An exposed aspartate, the last of three consecutive acidic residues, marks the site on probable N-acetyltransferase 14 from Chitinophagaceae that this antibody Fv is modelled against. Beside it lies a helical surface bearing a proline, alanines and further carboxylates.

Target sequence: MELKTITTNTPEYEAMIALRTKVLLDPIGIPRSYINPEKERSDVLIGAYEEDNLIGCCILTAVDENTLQLRQMAVDTVLQQKGIGAAILAFAENIAKERGYKMLMMHARDAVIGFYQKCGYQICGEQFFEVGIGHHKMQKQLS

Starting Fv: VH: QVQLQESGPGLVAPSQSLSITCTVSGFSRTIRQINWVRQPPGKGLEWLGMITSKGKTYYNSALKSRLSISKDNSKSQVFLKMNSLHTDDTARYYCARSYRRAFAYWGQGTTVTVSS VL: DIVLTQSPASLSASVGETVTITCRASGNIYMYLAWYQQKQGKSPQLLVYYAFWLADGVPSRFSGSGSGTQYSLKINSLQPDDFGSYYCQHLELPSTFGGGTKLEIK

Structure prediction before any mutation:
């Protein structure tokens, strides 16, 4: 498994949009046009690769000078690989540390809170809803 | 300098089995994802199946009961076996390697004729 | 399994013309679509991946487009070397090919 950053307006970004559409948007009826490449140009875009194929991704967006938000975590389980999400998260944490950020946070869907807790994230706030799906804010202080 | 080369029996009788070898060169590591495709004379391309670097296999739904794909990393070879041959299994058989979710590298193919 | 319907099945055109080949999927394939050219007696060659990205060395007169279930390959200013067969393929598992389009010189 190889992890690397992705740049907008590349074939790698198109693969990332396709994966996000399949895993995140299509199941809740959101069209791919919801993704705005221009707004994502300044984000850190991360891809996980197996055999030169994109199998997972996420986005890091600055909240402020100390905090990055992890967004759009998508993992393709068609090839039945495990640990992809954890590997992406570890890579994202290292990037955040290298760039001087002190905190990584996300709006986690309730169904996946346990995954983030195992990765050292803690719930920090009450439940809220986006698109009718329950979420919690979670965060981790970076050493 | 990725190269793929198929070798097969040429002529095979009906009801017998077909075995084709794909030899992969130009890689310095474990054989990556390899696909098998066939093309009957004058007809289109048909995907048969694939094997991943970790040995997981996937097959064409209509043919999976007759197909087996395996590999030997030490010989840089991928094998296709097809049982219970019919005359309509006559085709040119290709191996191809995936890159960026497309078949970027193809062998020259080998023709197999199923006939008495 | 996804079925790809390619049209037209055959096409006659002159050098210099512009042609369009279509590929319709029976379900959403999320831009996991490739186009191949096959000249008579030769192996297929990749033209387009991710529906619209040109493979290395492919002339810019080729272009792919589409999304969802509807995809197209356009060839501007046909050259003699462009005649042959064209196939679309979706790259989800199990993978399938379209039925092909034979492009002939007239």
């Amino acid at each position: 498994m190889e992890l690397k950053t992705i740049t907008t307006n590349t074939p790698e970004y198109e693969a990332m949009i396709a994966l996000r559409t399949k895993v995140l948007l299509d199941p809740i009826g959101i069209p791919r046009s919801y993704i705005n490449p221009e707004k994502e140009r300044s984000d850190v875009l991360i891809g996980a690769y197996e055999e030169d194929n994109l199998i997972g991704c996420c986005i890091l967006t600055a909240v402020d000078e100390n905090t990055l938000q992890l967004r759009q975590m998508a993992v393709d389980t068609v090839l039945q690989q495990k640990g992809i999400g954890a590997a992406i998260l570890a890579f994202a944490e290292n990037i955040a540390k290298e760039r001087g950020y002190k905190m990584l946070m996300m709006h986690a869907r309730d169904a996946v809170i346990g995954f983030y807790q195992k990765c050292g994230y803690q719930i920090c706030g009450e439940q809220f809803f986006e698109v009718g799906i329950g979420h919690h804010k979670m965060q981790k202080q970076l050493s | 300098q990725v190269q793929l080369q198929e070798s097969g029996p040429g002529l095979v009788a009906p009801s017998q089995s077909l075995s084709i070898t794909c030899t992969v060169s130009g890689f310095s590591r474990t054989i990556r994802q390899i696909n098998w495709v066939r093309q009957p004379p004058g007809k289109g391309l048909e995907w048969l199946g694939m094997i991943t670097s970790k040995g997981k296999t996937y097959y064409n739904s209509a043919l999976k009961s007759r197909l087996s794909i395996s590999k030997d990393n030490s010989k840089s070879q991928v094998f296709l076996k097809m049982n219970s041959l019919h005359t309509d299994d006559t085709a040119r058989y290709y191996c191809a390697r995936s890159y960026r979710r497309a078949f970027a590298y193809w062998g020259q193919g080998t023709t197999v004729t199923v006939s008495s | 399994d996804i079925v790809l319907t390619q049209s037209p099945a055959s096409l006659s055109a002159s050098v210099g013309e512009t042609v369009t080949i279509t590929c319709r999927a029976s379900g959403n394939i999320y831009m996991y679509l490739a186009w191949y050219q096959q000249k008579q007696g030769k192996s297929p060659q990749l033209l387009v991946y991710y529906a619209f990205w040109l493979a290395d060395g492919v002339p810019s007169r080729f272009s792919g487009s589409g999304s969802g279930t509807q995809y197209s390959l356009k060839i501007n200013s046909l050259q003699p070397d462009d005649f042959g067969s064209y196939y679309c393929q979706h790259l989800e598992l199990p993978s399938t090919f379209g039925g092909g389009t034979k492009l002939e010189i007239k």

All structures, and every verdict on whether a substitution helps, harms or preserves binding, come from computation rather than measurement. Numbering is sequential along each chain. Antibody residues are labelled VH or VL, and unlabelled residues belong to the target. Each design is built on and compared with the template, the best design so far.

## Design 1: Lysine in CDR-H3

The substitution is VH Arg101 to Lys. The arginine forms a salt bridge with Asp76 and a backbone hydrogen bond with Asn53.

Predicted binding is reduced, and the starting Fv remains the template. The complex cannot be modelled reliably, but since lysine keeps the charge, arginine's reach or branched guanidinium group probably matters.

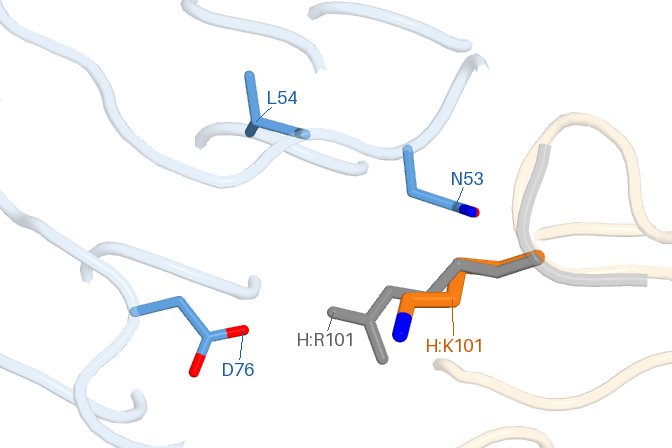
VH Arg101 to Lys near Asn53 and Asp76, with the old side chain gray, the new one orange and target residues blue. In every panel, a dashed line is a polar contact in that particular model; the text goes by what most predictions agree on, which may be fewer bonds.

## Design 2: An acid and an aromatic ring

VH Thr52 to Glu accompanies VH Arg100 to Phe. The threonine grazes Glu51, while the arginine pairs with Glu12.

Predicted binding is essentially unchanged, so neither is kept. The new glutamate sits near the like-charged Glu51, and the phenylalanine rests against Pro11 and Glu12. Ring packing may compensate for the lost salt bridge.

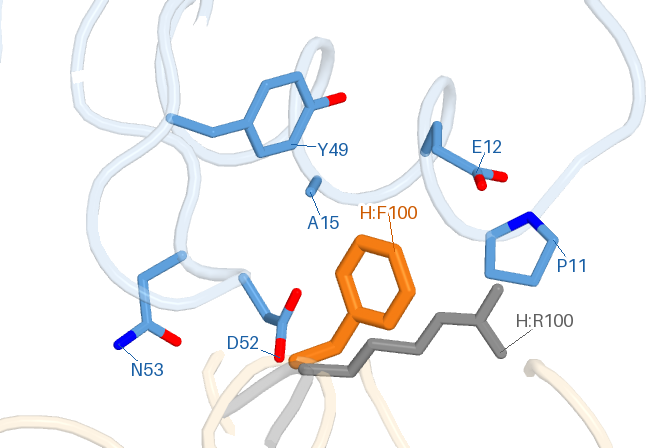
VH Arg100 to Phe beside Pro11, Glu12 and Ala15.

## Design 3: Two VL aromatics

This design combines VL Tyr30 to Gln with VL Trp53 to Leu. The tyrosine lies along Thr21, Lys22 and Asp26, hydrogen-bonding to the last. The tryptophan covers Asn9, Thr10, Pro11 and Glu14.

The modelled interaction gets much weaker, and both are dropped. No dependable structure emerges, though the smaller side chains plausibly cover too little surface at one or both positions.

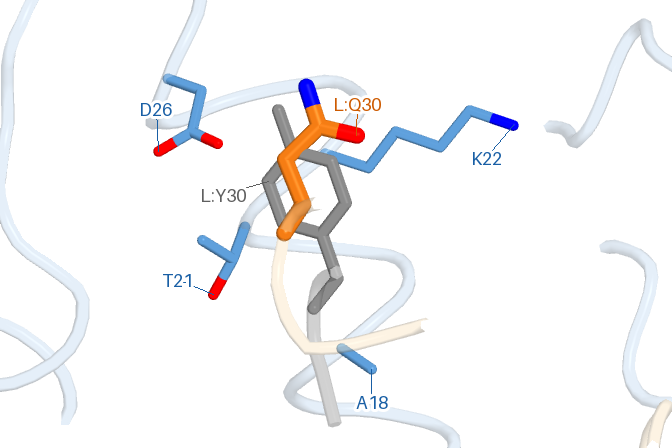
VL Tyr30 to Gln facing Thr21, Lys22 and Asp26.

## Design 4: Two amides

VH Thr52 to Asn alters the marginal contact with Glu51, and VL Glu92 to Gln replaces the salt-bridge partner of Lys22.

Predicted binding is sharply reduced, so the template stands. The new contacts are uncertain. Losing the charge opposite Lys22 is a likely cause, but the asparagine may contribute.

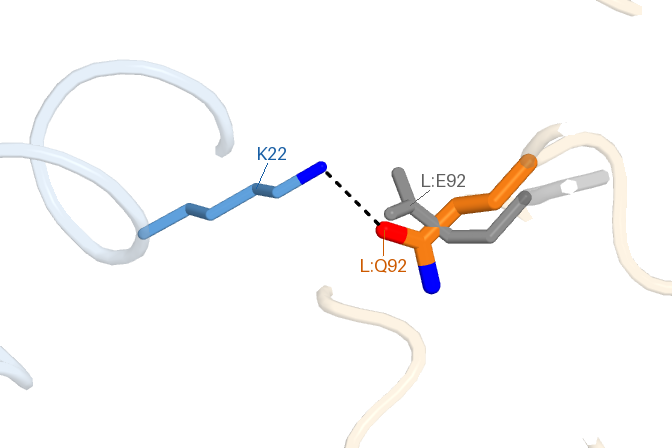
VL Glu92 to Gln opposite Lys22.

## Design 5: Glycine in CDR-H1

VH Gln33 to Gly is tried alone. The glutamine hydrogen-bonds to Asn53 and makes a backbone hydrogen bond with Glu51.

Predicted binding is improved, and this becomes the template. Glycine retains the backbone bond while giving up Asn53. The contacts offer no clear explanation, though less bulk or more flexibility may help the loop settle.

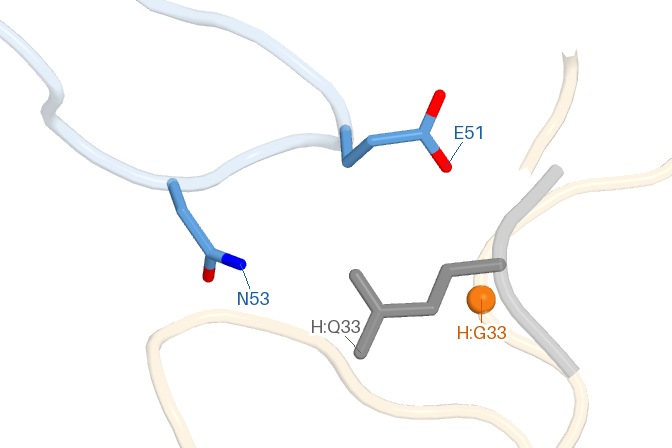
VH Gln33 to Gly beside Glu51 and Asn53.

## Design 6: A positive charge on each chain

Next come VH Ile31 to Lys and VL Met31 to Arg. The isoleucine has no lasting contact, and the methionine leans on the target's Arg32.

The modelled interaction gets stronger, and both carry forward. VL Arg31 forms a salt bridge with Glu14 despite staying near Arg32, while VH Lys31 only brushes Glu51. Elsewhere, VH Lys54 gains a bridge to Glu50 and VH Arg97 loses one to Asp52. Added positive charge probably suits these acidic patches.

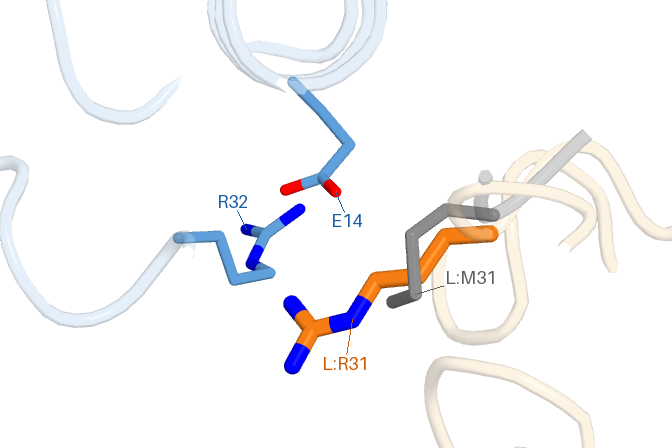
VL Met31 to Arg with the target's Glu14 and Arg32.

## Design 7: One ring for another

VH Tyr99 to His changes a residue that only skims Asp52.

Predicted binding is about the same, and the tyrosine stays. Histidine does hydrogen-bond to Asp52, but an exposed bond may gain little over the bonds to water it replaces.

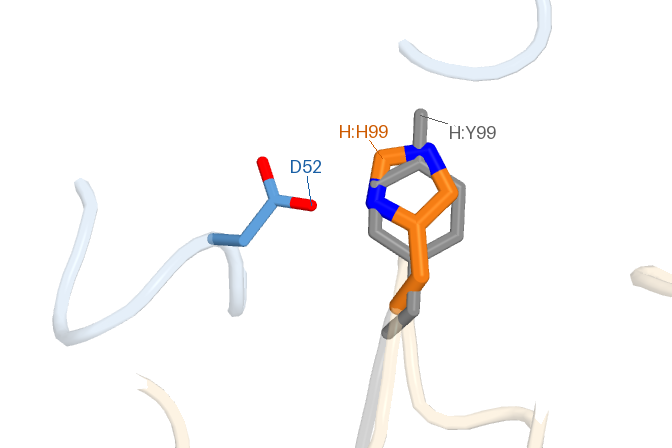
VH Tyr99 to His next to Asp52.

## Design 8: Three arginines and a phenylalanine

The substitutions are VH Arg32 to Pro, VH Arg100 to His, VL Arg31 to Tyr and VL Phe52 to Ser. The arginines pair with Asp52, Glu12 and Glu14 respectively, and the phenylalanine lies against Glu14.

The modelled interaction holds roughly steady, and none is adopted. Histidine contacts Pro11 and Glu12, tyrosine meets Thr21 and the target's Arg32, and proline and serine hardly reach the target. New packing may offset the three lost salt bridges, or those bridges may be worth little.

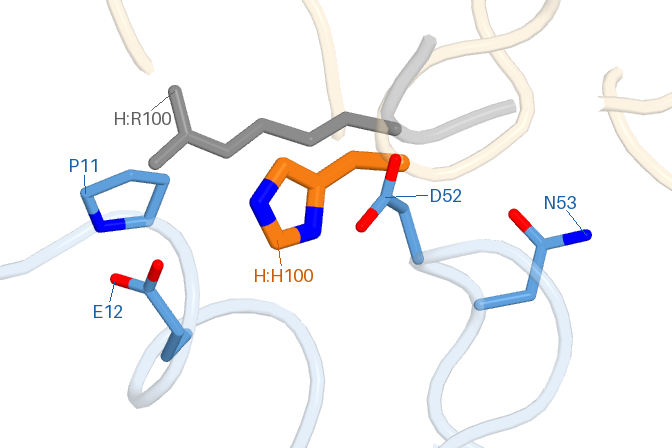
VH Arg100 to His near Pro11, Glu12 and Asp52.

## Design 9: Lysine and isoleucine

VH Arg100 to Lys is paired with VL Tyr32 to Ile. The arginine touches Pro11 and bridges to Glu12, and the tyrosine sits on Ala18.

With predicted binding effectively unchanged, the template is retained. Lysine still pairs with Glu12 and isoleucine still covers Ala18, which likely explains the tolerance.

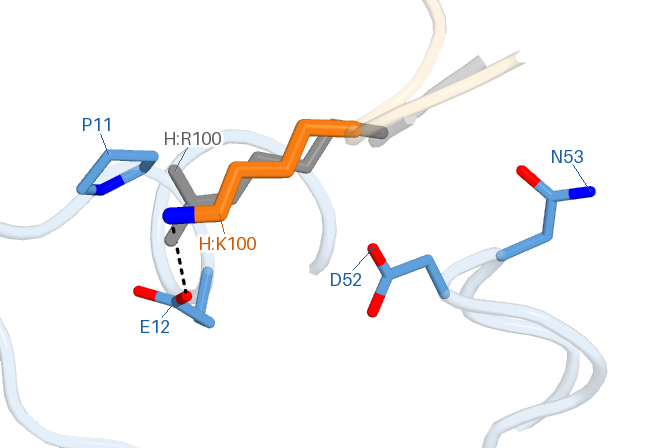
VH Arg100 to Lys beside Pro11 and Glu12.

## Design 10: Redistributing arginines

Here VH Arg32 to Tyr and VH Thr52 to Arg join VL Ala51 to Gly and VL Phe52 to Arg. Beforehand, the arginine pairs with Asp52, the threonine grazes Glu51, the alanine has no stable contact and the phenylalanine touches Glu14.

Predicted binding is improved, and all four enter the template. VH Arg52 bridges to both Glu50 and Glu51, and VL Arg52 to Glu14. The tyrosine just reaches Glu51, and the glycine stays out of contact. The new charge pairs probably outweigh the lost one, although no substitution is isolated.

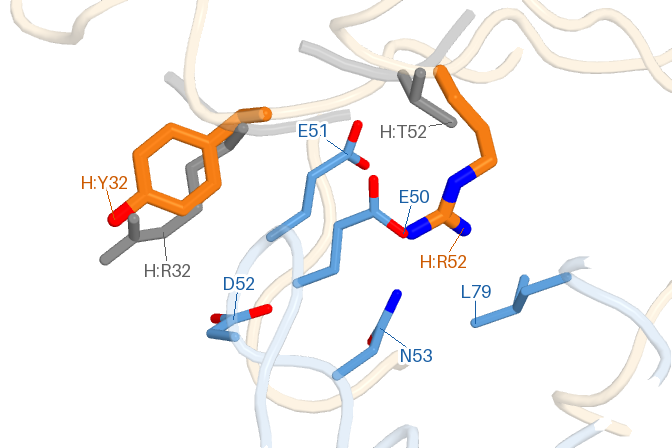
VH Thr52 to Arg and VH Arg32 to Tyr around Glu50, Glu51 and Asp52.

## Design 11: All three VH loops

This design makes VH Arg29 to Leu, VH Gly55 to Asp and VH Arg100 to His. Only VH Arg100 consistently engages the target, touching Pro11, pairing with Glu12 and making a backbone hydrogen bond with Asp52.

The modelled interaction gets stronger, giving a new template. Histidine lies against Pro11 and Glu12 and keeps the backbone bond, while VH Tyr99 gains its own to Asp52. The leucine and aspartate make no lasting contact. CDR-H3 may sit better, but any of the three could be responsible.

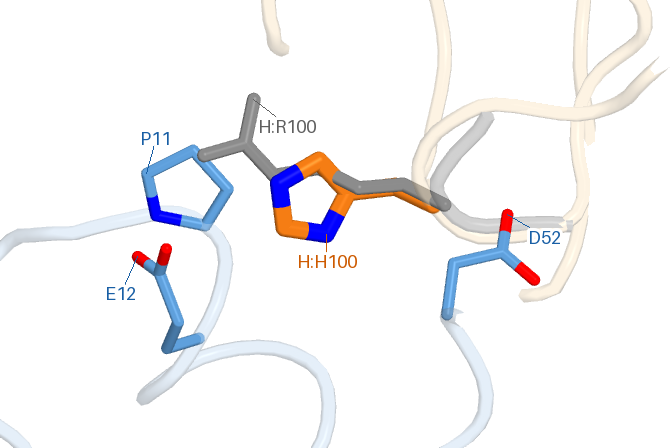
VH Arg100 to His among Pro11, Glu12 and Asp52.

## Design 12: A CDR-H3 stretch and CDR-L1

VH Ser98 to Ala, VH Tyr99 to His and VH His100 to Gln come with VL Arg31 to Gly. All three VH residues hydrogen-bond with Asp52, and VH His100 also touches Pro11 and Glu12. The arginine contacts Glu14 and the target's Arg32.

Predicted binding is reduced, and the set is discarded. Histidine and glutamine still bond to Asp52, and glutamine also to Glu12, but alanine and glycine lose touch with the target. The missing serine hydroxyl, Pro11 packing or Glu14 salt bridge could each contribute.

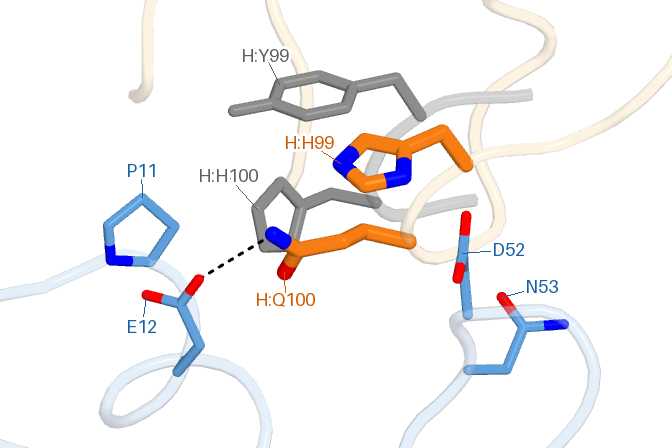
VH His100 to Gln and VH Tyr99 to His near Pro11, Glu12 and Asp52.

## Design 13: An arginine and two tyrosines

The substitutions are VH Arg52 to Lys, VH Tyr99 to Ile and VL Tyr50 to Phe. The arginine engages Glu50, Glu51 and Leu79, VH Tyr99 has its backbone bond with Asp52, and VL Tyr50 covers Pro11, Glu14 and Ala15.

The modelled interaction gets far weaker, so none is kept. Lysine merely brushes Glu51 and Asn53, isoleucine makes no stable contact, and phenylalanine loses Pro11. VH Ser98 and VH Arg101 also lose their bonds to Asp52. A loosened hold on the whole acidic stretch is the likely cause.

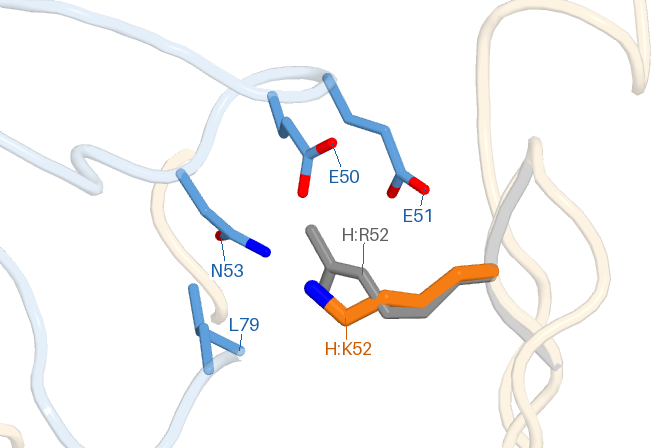
VH Arg52 to Lys by Glu50, Glu51, Asn53 and Leu79.

## Design 14: CDR-H3 and the VL framework

VH Arg101 to Lys returns, now with VL Tyr49 to Pro. The arginine contacts Asp52, Asn53 and Asp76, and the tyrosine rests on Pro11.

Predicted binding is greatly reduced, and the template stays. Lysine engages Asn53 but loses Asp52 and Asp76, proline misses Pro11, and VH Ser98 and VH Tyr99 release Asp52. This echoes Design 1, though proline may also distort the framework.

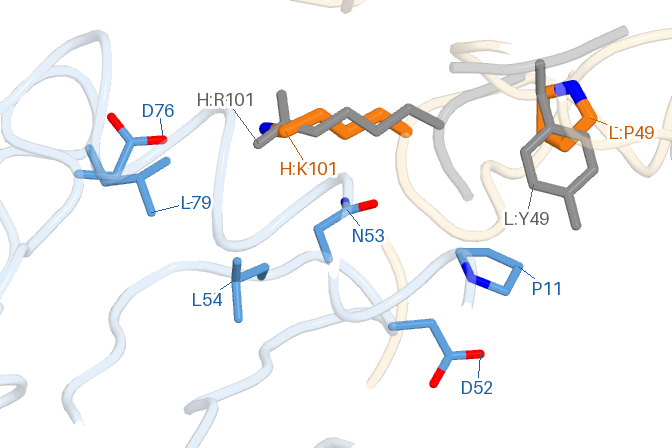
VH Arg101 to Lys and VL Tyr49 to Pro with Pro11, Asp52, Asn53 and Asp76.

## The resulting Fv

Design 11 is the best overall, with predicted binding much improved over the start. It accumulates the substitutions of Designs 5, 6, 10 and 11.

Final Fv: VH: QVQLQESGPGLVAPSQSLSITCTVSGFSLTKYGINWVRQPPGKGLEWLGMIRSKDKTYYNSALKSRLSISKDNSKSQVFLKMNSLHTDDTARYYCARSYHRAFAYWGQGTTVTVSS VL: DIVLTQSPASLSASVGETVTITCRASGNIYRYLAWYQQKQGKSPQLLVYYGRWLADGVPSRFSGSGSGTQYSLKINSLQPDDFGSYYCQHLELPSTFGGGTKLEIK

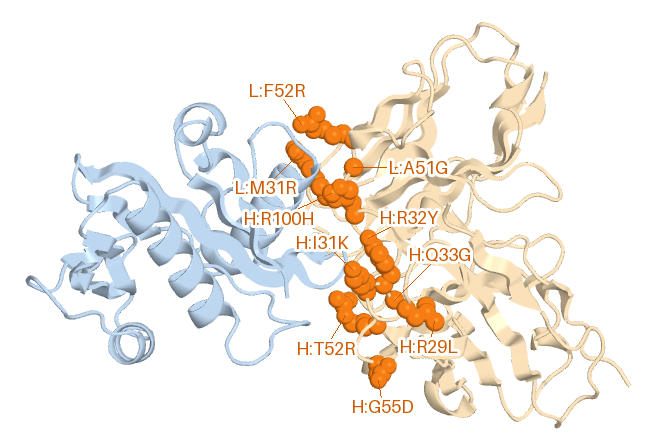
The final complex, with the target pale blue, the Fv pale orange and side chains that differ from the start as orange spheres.

## What this target wants

Around the acidic stretch, the predictions favor arginine at VH 52 for Glu50 and Glu51, arginine at VH 101 for Asp76, and glycine at VH 33. They also favor a CDR-H3 that holds Asp52 through VH Ser98 and backbone hydrogen bonds. VH 100 appears more permissive, accepting a ring or a positive side chain.

Along the helical surface, the favored designs keep aromatics at VL 30, 49, 50 and 53 and glutamate at VL 92 opposite Lys22. Arginines at VL 31 and 52 suit Glu14 but do not appear essential.

The clearest thing to avoid is lysine at VH 101. With less certainty, because they come in combinations, the predictions also disfavor lysine at VH 52, neutralizing VL Glu92, trimming those four VL aromatics and disturbing the hydrogen bonds around Asp52.